# Redesigning a minibinder for a cupin domain protein

The target is (S)-ureidoglycine aminohydrolase cupin domain-containing protein from Micrococcales, possibly a single domain of it.

Target sequence: MSAGGESAADEAAAVTGAGGVTGMQPGSVVHARGASLSHEPVEGWQKVSGEPTTAAHELGAFAGTEFGLWEMSAGSMLDVEADEVFLVIGGTATVEFLEPELPSIDLEPGSIVRLGEGMRTRWTVTGAPLRKLYVVEGGE

Starting binder: SEEEEFEEALKELRRNFDEFMKQLQDSPDSEAAFLDFMDRNKPIVEFLLEAMENGEILEGFGSYEIRKLLRLMSRYYDKYLELQ

Predicted structure:
């Protein structure tokens, strides 16, 4: 325990930032598979087939990054990607890389994927829903 | 309010971007479509990118999808300036 309590508490407090803290704090837990997410239809340009919907819920920030959950229902959609790493928590899908052209990839729970900023992709979810934990560059 | 201005600008950008992306489905590499989109949306893009740099409004809106769109707009803006 903190023998110099004032000093240790001051160092811990300095991590939280000035503008009020939202999202996950050190020591907290979110059970990603069970979290409820609010879906909305994809944008018109994104819809390829079916009636896909997506959800995103930001969980917090860490080390200059932001992280959260994203989910897509059955169907196919176009997207333009962020600079990002993600881990698939559930579902199955195929991602086609349209620009730059790269071999498509098949996703399953446990897949870890690296996306580059501005990549144009097509996602086809076959084992719905596809849920991922994403990590992207934080604001500013 | 500043928040209302941000929301209105974002709504207009998303509508125009939807039209632009649909044009690209027929002509994926159209420089003319890109320049037309940027010519029409330059003031909106500048406003939104400035708000993103500020951080306060974007933290309040905190959306993964909004950040993706605005980062793309930042790249488009840089490309647009190079083509001028």
């Amino acid at each position: 325990m903190s023998a110099g309590g004032e000093s240790a508490a001051d160092e811990a407090a300095a991590v939280t930032g000035a503008g009020g803290v939202t999202g996950m704090q050190p020591g907290s837990v979110v059970h990603a598979r069970g979290a409820s997410l609010s879906h909305e239809p994809v944008e018109g340009w994104q819809k390829v087939s079916g009636e896909p919907t997506t959800a995103a819920h930001e969980l917090g920030a860490f080390a200059g990054t932001e992280f959260g959950l994203w989910e897509m229902s059955a169907g196919s959609m176009l997207d333009v990607e962020a600079d990002e790493v993600f881990l698939v928590i559930g579902g199955t899908a195929t991602v086609e890389f349209l620009e730059p052209e790269l071999p498509s990839i098949d996703l399953e729970p446990g897949s870890i994927v690296r996306l580059g900023e501005g990549m144009r992709t097509r996602w086809t979810v076959t084992g719905a829903p596809l849920r991922k934990l994403y990590v992207v560059e934080g604001g500013e | 309010s500043e928040e209302e201005e941000f929301e209105e600008a974002l709504k207009e950008l998303r509508r125009n971007f939807d039209e632009f992306m649909k044009q690209l489905q027929d002509s994926p590499d159209s420089e003319a479509a890109f320049l037309d989109f940027m010519d029409r949306n330059k003031p909106i893009v500048e406003f939104l990118l400035e708000a993103m740099e500020n951080g306060e409004i974007l933290e309040g809106f905190g959306s993964y999808e909004i950040r993706k769109l605005l980062r793309l707009m930042s790249r488009y803006y840089d490309k647009y300036l190079e083509l001028q």

Every structure and binding outcome here is predicted by computation, not measured.

## 1. Positions 14 and 24

In the binder's first helix, R14 forms a salt bridge with target E43, and L24 grazes target R120. What is the likely effect of changing R to Q at position 14 and L to D at position 24?

Likely a loss in binding. Neither new residue keeps a steady contact, although binder D26 gains a salt bridge with target R120. Neutral glutamine cannot pair charges with E43, which may explain the loss. The starting design remains the parent, the best design so far, on which the next variant is built.

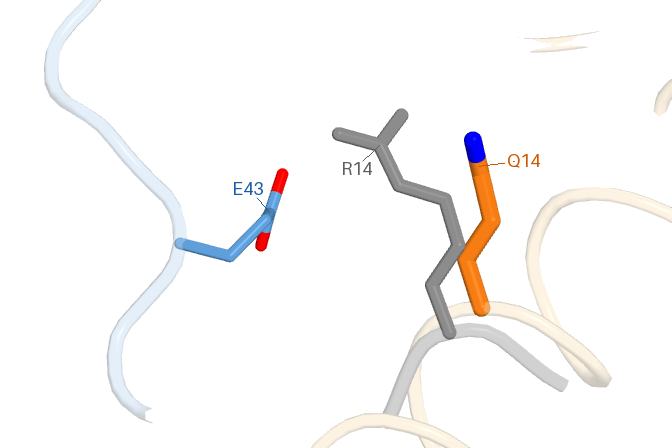
R to Q at position 14 beside target E43, with the old side chain gray, the new one orange and target residues blue. Here and below, any dashes link polar atoms that lie close in one sampled model; some don't hold up in repeat predictions, and the text doesn't count them.

## 2. Positions 18, 55 and 67

Binder D18 packs against target G44 and W45 and hydrogen-bonds to their backbone. Binder G55 has no steady contact, while R67, in the fourth helix, pairs with target E66. Is a variant with D to Y at position 18, G to Q at 55 and R to H at 67 a downgrade from the parent?

Yes, a predicted downgrade, and it is dropped. The binder shifts. Its Y18 keeps the packing without the hydrogen bonds, Q55 stays out of contact, and H67 only brushes target E58. Histidine, shorter and mostly uncharged, is probably a poor substitute beside these acids.

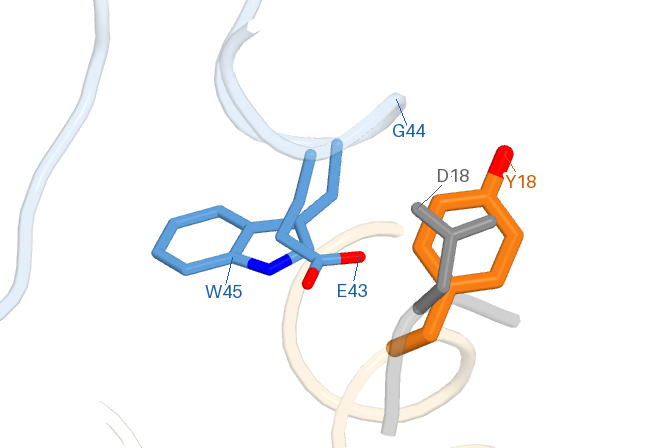
D to Y at position 18, with target E43, G44 and W45.

## 3. Positions 18 and 68

Binder D18 lies against target G44 and W45, while K68 forms salt bridges with target D79 and E81 and rests on A82. After D to E at position 18 and K to Q at 68, how well does the binder bind?

Probably far less well, so the parent stays. The variant cannot be placed on the target with confidence, leaving no new contacts to read. Removing a positive charge from between two acids is a plausible cause, though the replacements are not tested separately.

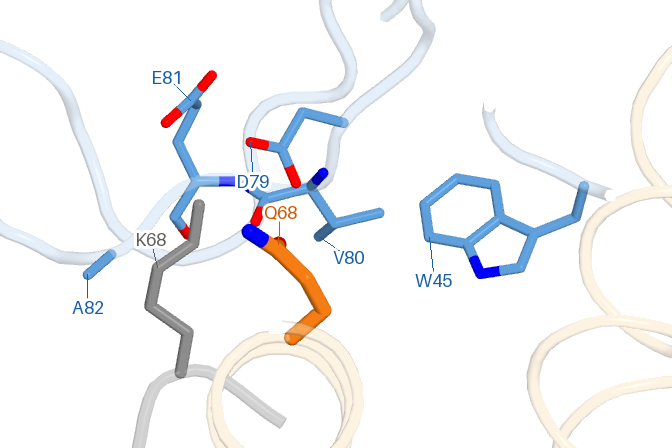
K to Q at position 68, with the variant overlaid on the parent's pose near target D79, E81 and A82.

## 4. Positions 52 and 75

Binder M52, in the second helix, grazes target E140, and R75, in the fourth, leans on target E117. Do M to F at position 52 and R to Y at 75 help or harm binding?

They are predicted to help, and this variant becomes the parent. Binder F52 has no steady contact, but Y75 covers target E117 and G118, perhaps because a flat ring fits well against glycine.

Elsewhere, binder L24 settles on target R120, Q25 meets target L78, and L72 gains a backbone hydrogen bond with target E117. Binder Y64 and E65 each lose a hydrogen bond, but E65 also escapes the like charge of target D79. The benefit may be spread across these adjustments.

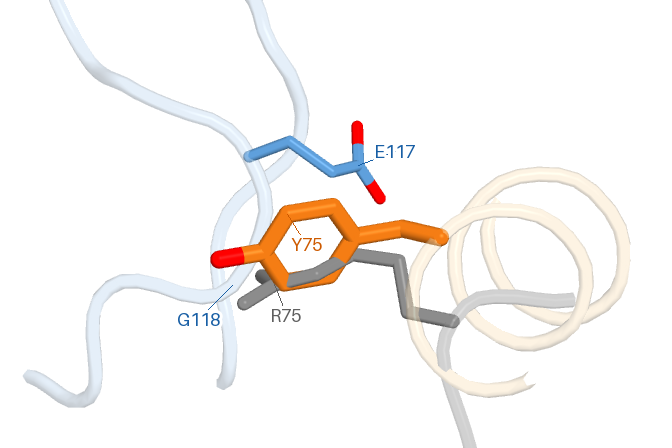
R to Y at position 75, with target E117 and G118.

## 5. Positions 18, 32 and 59

Binder D18 now packs against target W45 and bonds to its backbone, A32 has no steady contact, and E59 skims target V21. Would D to E at position 18, A to K at 32 and E to V at 59 compromise the binder's hold?

Unlikely; the predicted hold stays about the same, and the parent is kept. Binder E18 retains the packing without the hydrogen bond, while K32 and V59 make no lasting contact. This tolerance of E18 points toward the loss of K68 as the trouble in variant 3.

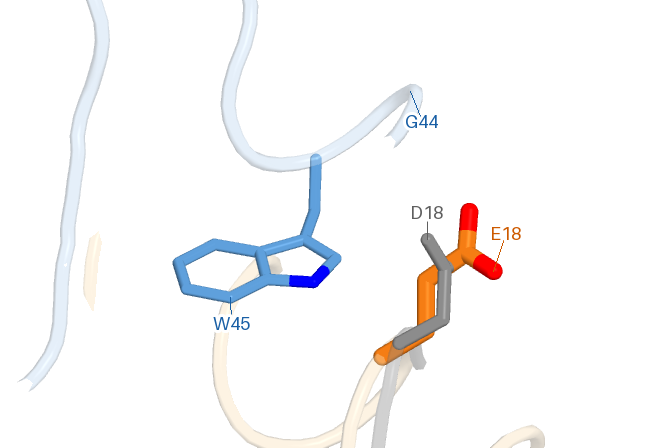
D to E at position 18, with target G44 and W45.

## 6. Positions 18, 59 and 75

Binder D18 sits on target W45, E59 skims target V21, and Y75 covers target E117 and G118. Could D to E at position 18, E to V at 59 and Y to F at 75 weaken the interaction?

Unlikely; it is predicted to stay similar, so the parent stands. The pose shifts, binder E18 stays on W45 but nears the like charge of target E43, and V59 is out of contact. Binder F75 covers the same residues as tyrosine, suggesting that the ring matters more than its hydroxyl.

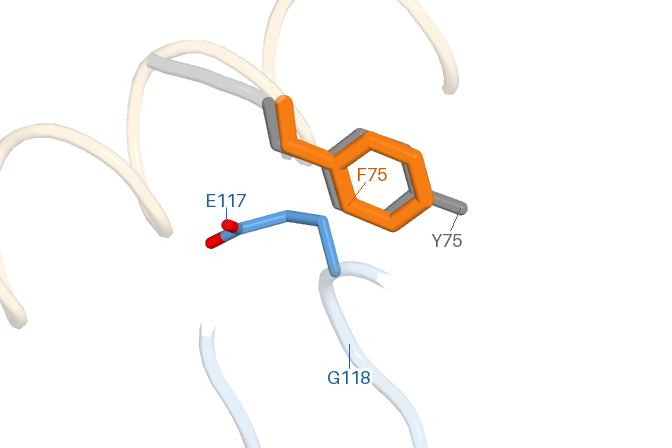
Y to F at position 75, with target E117 and G118.

## 7. Positions 17, 24 and 67

Binder F17 rests on target W45, L24 rests on target R120, and R67 pairs with target E58 and E66. What is the likely effect of F to M at position 17, L to F at 24 and R to A at 67?

Likely a large loss in binding, and none is kept. In a shifted pose, binder M17 still meets W45, but F24 and A67 lose their partners. Binder D18 and K22 leave W45, and M21 leaves target V80. New hydrogen bonds from binder Y64 apparently cannot offset the lost packing and salt bridges.

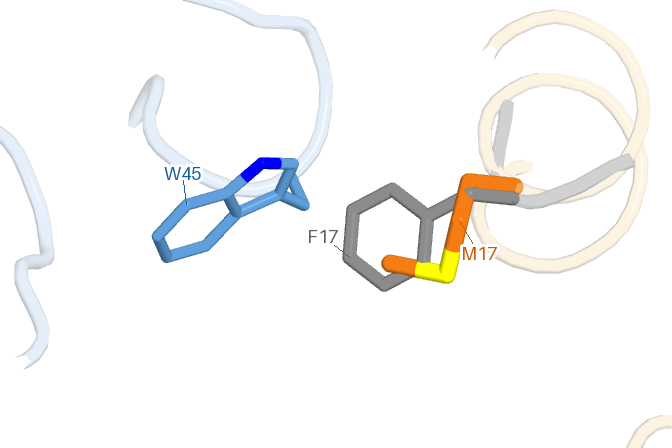
F to M at position 17 beside target W45, with the old binder overlaid on the new pose.

## 8. Positions 25 and 63

Binder Q25 bonds to the backbone of target W45 and packs against L78, while S63, in a loop, brushes target E58. Should Q to W at position 25 with S to Y at 63 be considered a downgrade?

Yes, a large predicted downgrade, so the parent stays. Binder W25 reaches target W45, L78, L98 and R120, while Y63 finds no steady partner. However, binder F17 loses target W45, M21 loses target V80, and L72 loses its bond to target E117. The bulky tryptophan may gain its contacts by displacing others.

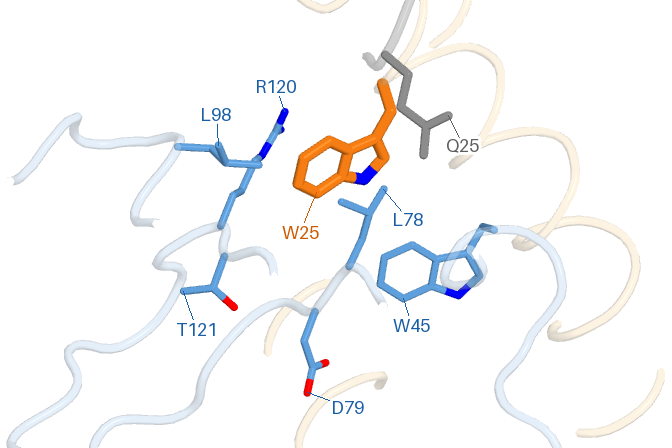
Q to W at position 25, with target W45, L78, L98 and R120.

## 9. Positions 57, 59 and 72

In the binder's third helix, I57 has no steady contact and E59 skims target V21. Binder L72 packs against target V80 and shares a backbone hydrogen bond with E117. After I to P at position 57, E to V at 59 and L to I at 72, how well does it bind?

Probably far less well, and the variant is discarded. Binder P57 and V59 make no lasting contact, and I72 keeps V80 but loses the hydrogen bond. Proline may disrupt the third helix, or isoleucine's branch near the backbone may spoil the fit.

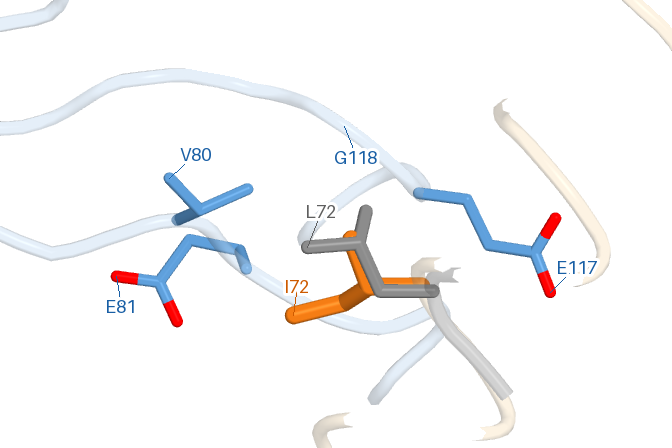
L to I at position 72, with target V80 and E117.

## 10. Positions 18 and 65

Binder D18 packs against and bonds to target W45, while E65 only grazes target T54. Do D to S at position 18 and E to R at 65 help or harm binding?

The prediction is that they help, making this the new parent. Binder S18 has only a light touch on W45. Binder R65 forms a salt bridge with target E43 and hydrogen-bonds to T54 and the backbone of E40 and P41. A long, positive side chain suits this acidic loop and probably drives the gain, though shedding the charge at position 18 may contribute.

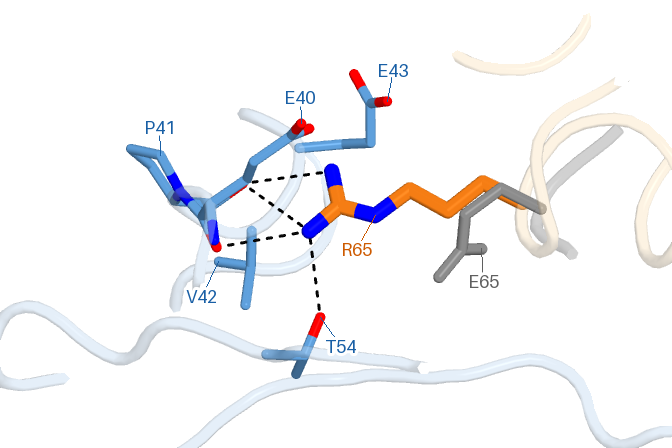
E to R at position 65, with target E40, P41, E43 and T54.

## 11. Positions 21, 60 and 67

Binder M21 packs against target W45 and V80, G60 has no steady contact, and R67 pairs with target E58 and E66. Would M to N at position 21, G to K at 60 and R to H at 67 compromise the hold?

Yes, they are predicted to compromise it, and the parent is retained. Binder N21 keeps W45 and trades V80 for a hydrogen bond to target R120, K60 stays out of contact, and H67 merely brushes E66. Binder Q25 and R65 also lose contacts. The missing salt bridges are a likely cause.

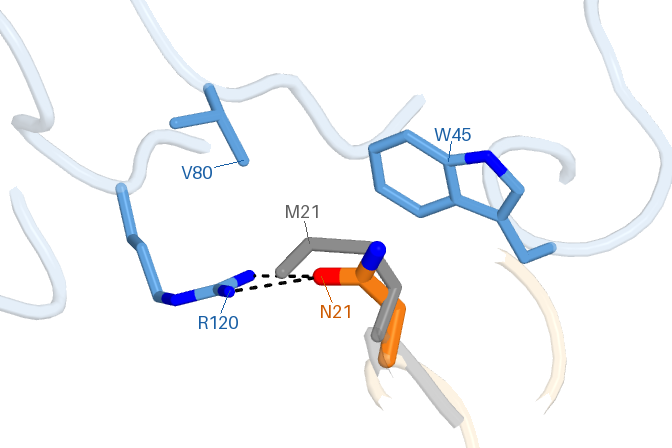
M to N at position 21, with target W45, V80 and R120.

## 12. Positions 21, 22 and 60

Binder M21 touches target W45 and V80, K22 also lies against W45, and G60 has no steady partner. Could M to N at position 21, K to I at 22 and G to K at 60 weaken the interaction?

Unlikely; they are predicted to strengthen it, and all three enter the parent. Binder N21 packs against W45 and bonds to target R120, I22 grazes W45, and K60 remains out of contact. Binder R65 adds packing against target E40. The N21 amide may suit this partly polar spot. Since variant 11 shares N21 and K60, the difference lies in keeping R67, adding I22, or both.

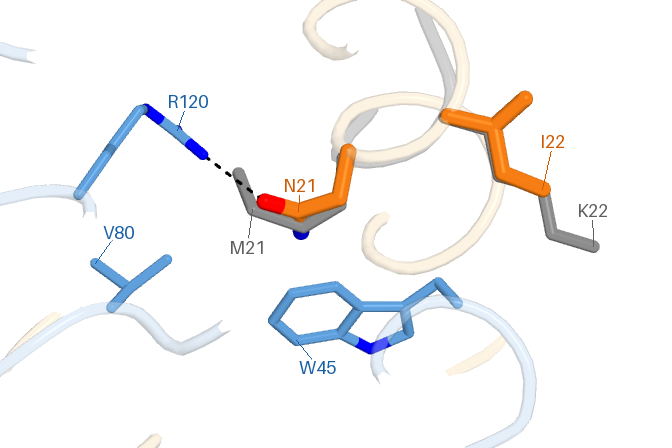
M to N at position 21 and K to I at position 22, with target W45, V80 and R120.

## 13. Positions 14, 18 and 71

Binder R14 pairs with target E43, S18 rests on target W45, and R71 pairs with target E66 while bonding to the backbone of E137. What is the likely effect of R to P at position 14, S to E at 18 and R to Y at 71?

Likely a large loss in binding, so none is kept. No reliable pose emerges. Removing two arginines and adding an acid probably works against this negative surface, and proline may also distort the first helix.

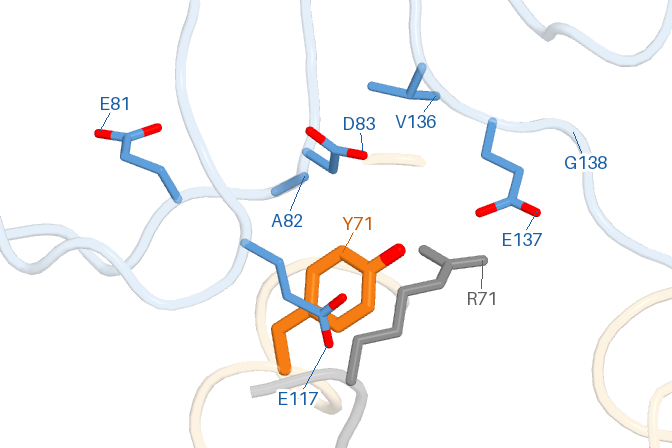
R to Y at position 71, with target residues including V136, E137 and G138.

## 14. Positions 58 and 67

Binder L58 has no steady contact, and R67 forms a salt bridge with target E66. Is L to F at position 58 with R to H at 67 a downgrade?

Yes, a predicted downgrade that leaves the parent in place. Binder F58 grazes E66, and H67 has no lasting contact. Every variant lacking R67 fares worse, which suggests its charge and reach matter, although it is never replaced alone.

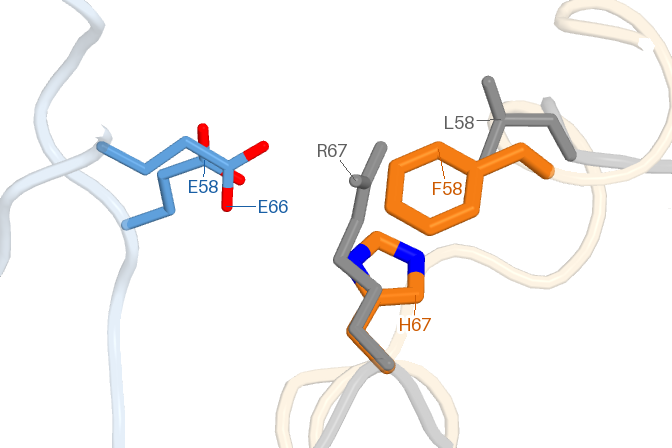
R to H at position 67 and L to F at position 58, with target E58 and E66.

## 15. Positions 20 and 78

Binder F20 skims target R120, and binder D78 has no steady partner. After F to Y at position 20 and D to R at 78, how well does it bind?

Probably about as well as before, and the parent stays. Binder Y20 still only skims R120, and R78 makes no lasting contact. Extra positive charge seems to offer little without an acid to pair with.

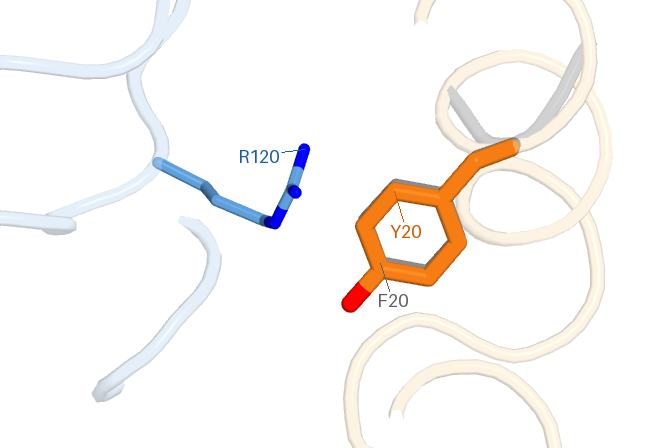
F to Y at position 20, with target R120.

## 16. Positions 20 and 30

Binder F20 lightly touches target R120, while S30, in a loop, has no steady contact. Do F to Y at position 20 and S to K at 30 help or harm binding?

Neither, by prediction, so neither is carried forward. Binder Y20 keeps the light touch, and K30 brushes target E99 without forming a salt bridge. Both seem too peripheral to matter much.

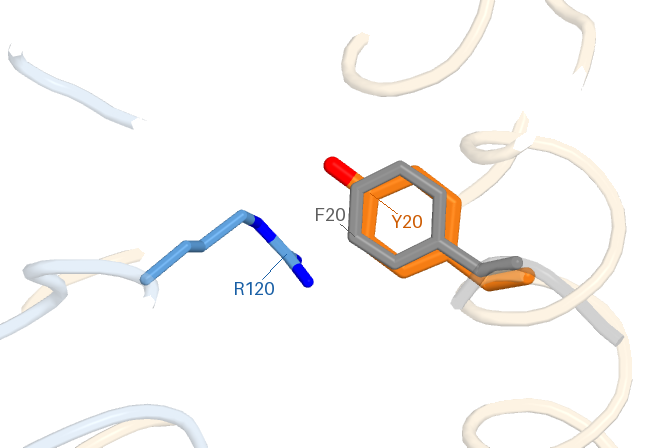
F to Y at position 20, again beside target R120.

## 17. Positions 53 and 72

Binder E53 has no steady contact, while L72 packs against target V80 and E117 and shares a backbone hydrogen bond with E117. Would E to S at position 53 and L to V at 72 compromise the hold?

Yes, the predicted hold is far weaker, and the parent stays. Binder S53 remains out of contact, and V72 keeps only V80. Binder Y75 gains target G118, but N21 loses its bond to target R120. Like isoleucine, valine branches next to the backbone and may fit poorly here, though neither is tested alone.

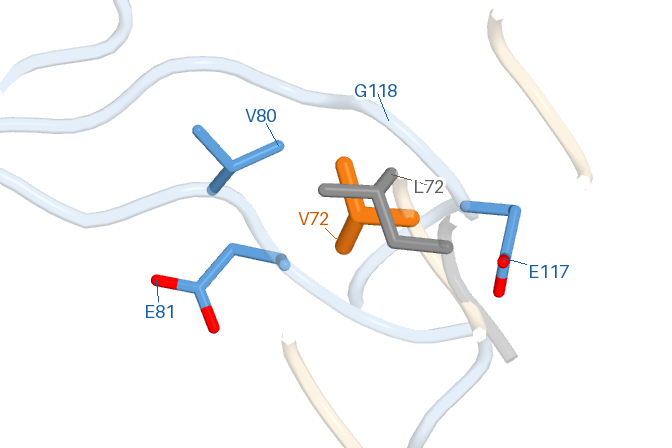
L to V at position 72, with target V80 and E117.

## What this target wants from a binder

The best design is variant 12, which has a confidently modelled interface and is predicted to bind far better than the start. It carries S18, N21, I22, F52, K60, R65 and Y75.

Final binder: SEEEEFEEALKELRRNFSEFNIQLQDSPDSEAAFLDFMDRNKPIVEFLLEAFENGEILEKFGSYRIRKLLRLMSYYYDKYLELQ

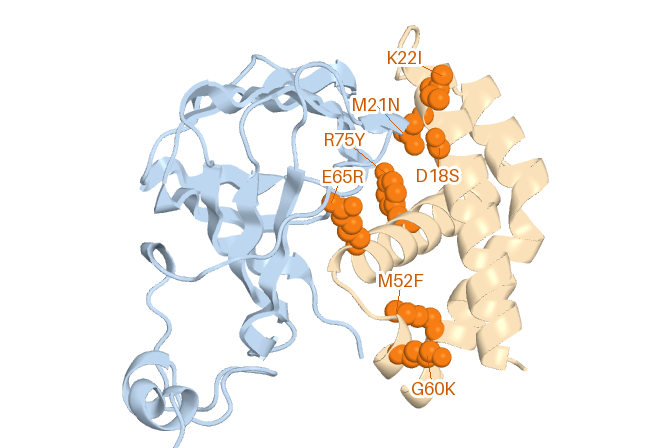
The final complex, with the target pale blue, the binder pale orange and side chains that differ from the start as orange spheres.

The predictions favor long, positive side chains aimed at the target's acids. In the final model, binder R14 pairs with target E43, R65 with E40, R67 and R71 with E66, and K68 with D79.

They also favor well-fitted packing from two helices. In the first, binder F17, S18 and N21 gather around target W45, N21 and L24 engage target R120, and Q25 meets target L78. In the fourth, binder Y64 lies on target A56, W70 and Y134, L72 spans target V80 and E117, and Y76 bonds to target R120. Position 75 appears to suit either Y or F against target E117.

The predictions disfavor variants that remove the paired positive charges, put I or V at position 72, add bulk at 24 or 25, or place proline in a helix. Each of these comes with other replacements, so the individual blame is inferred.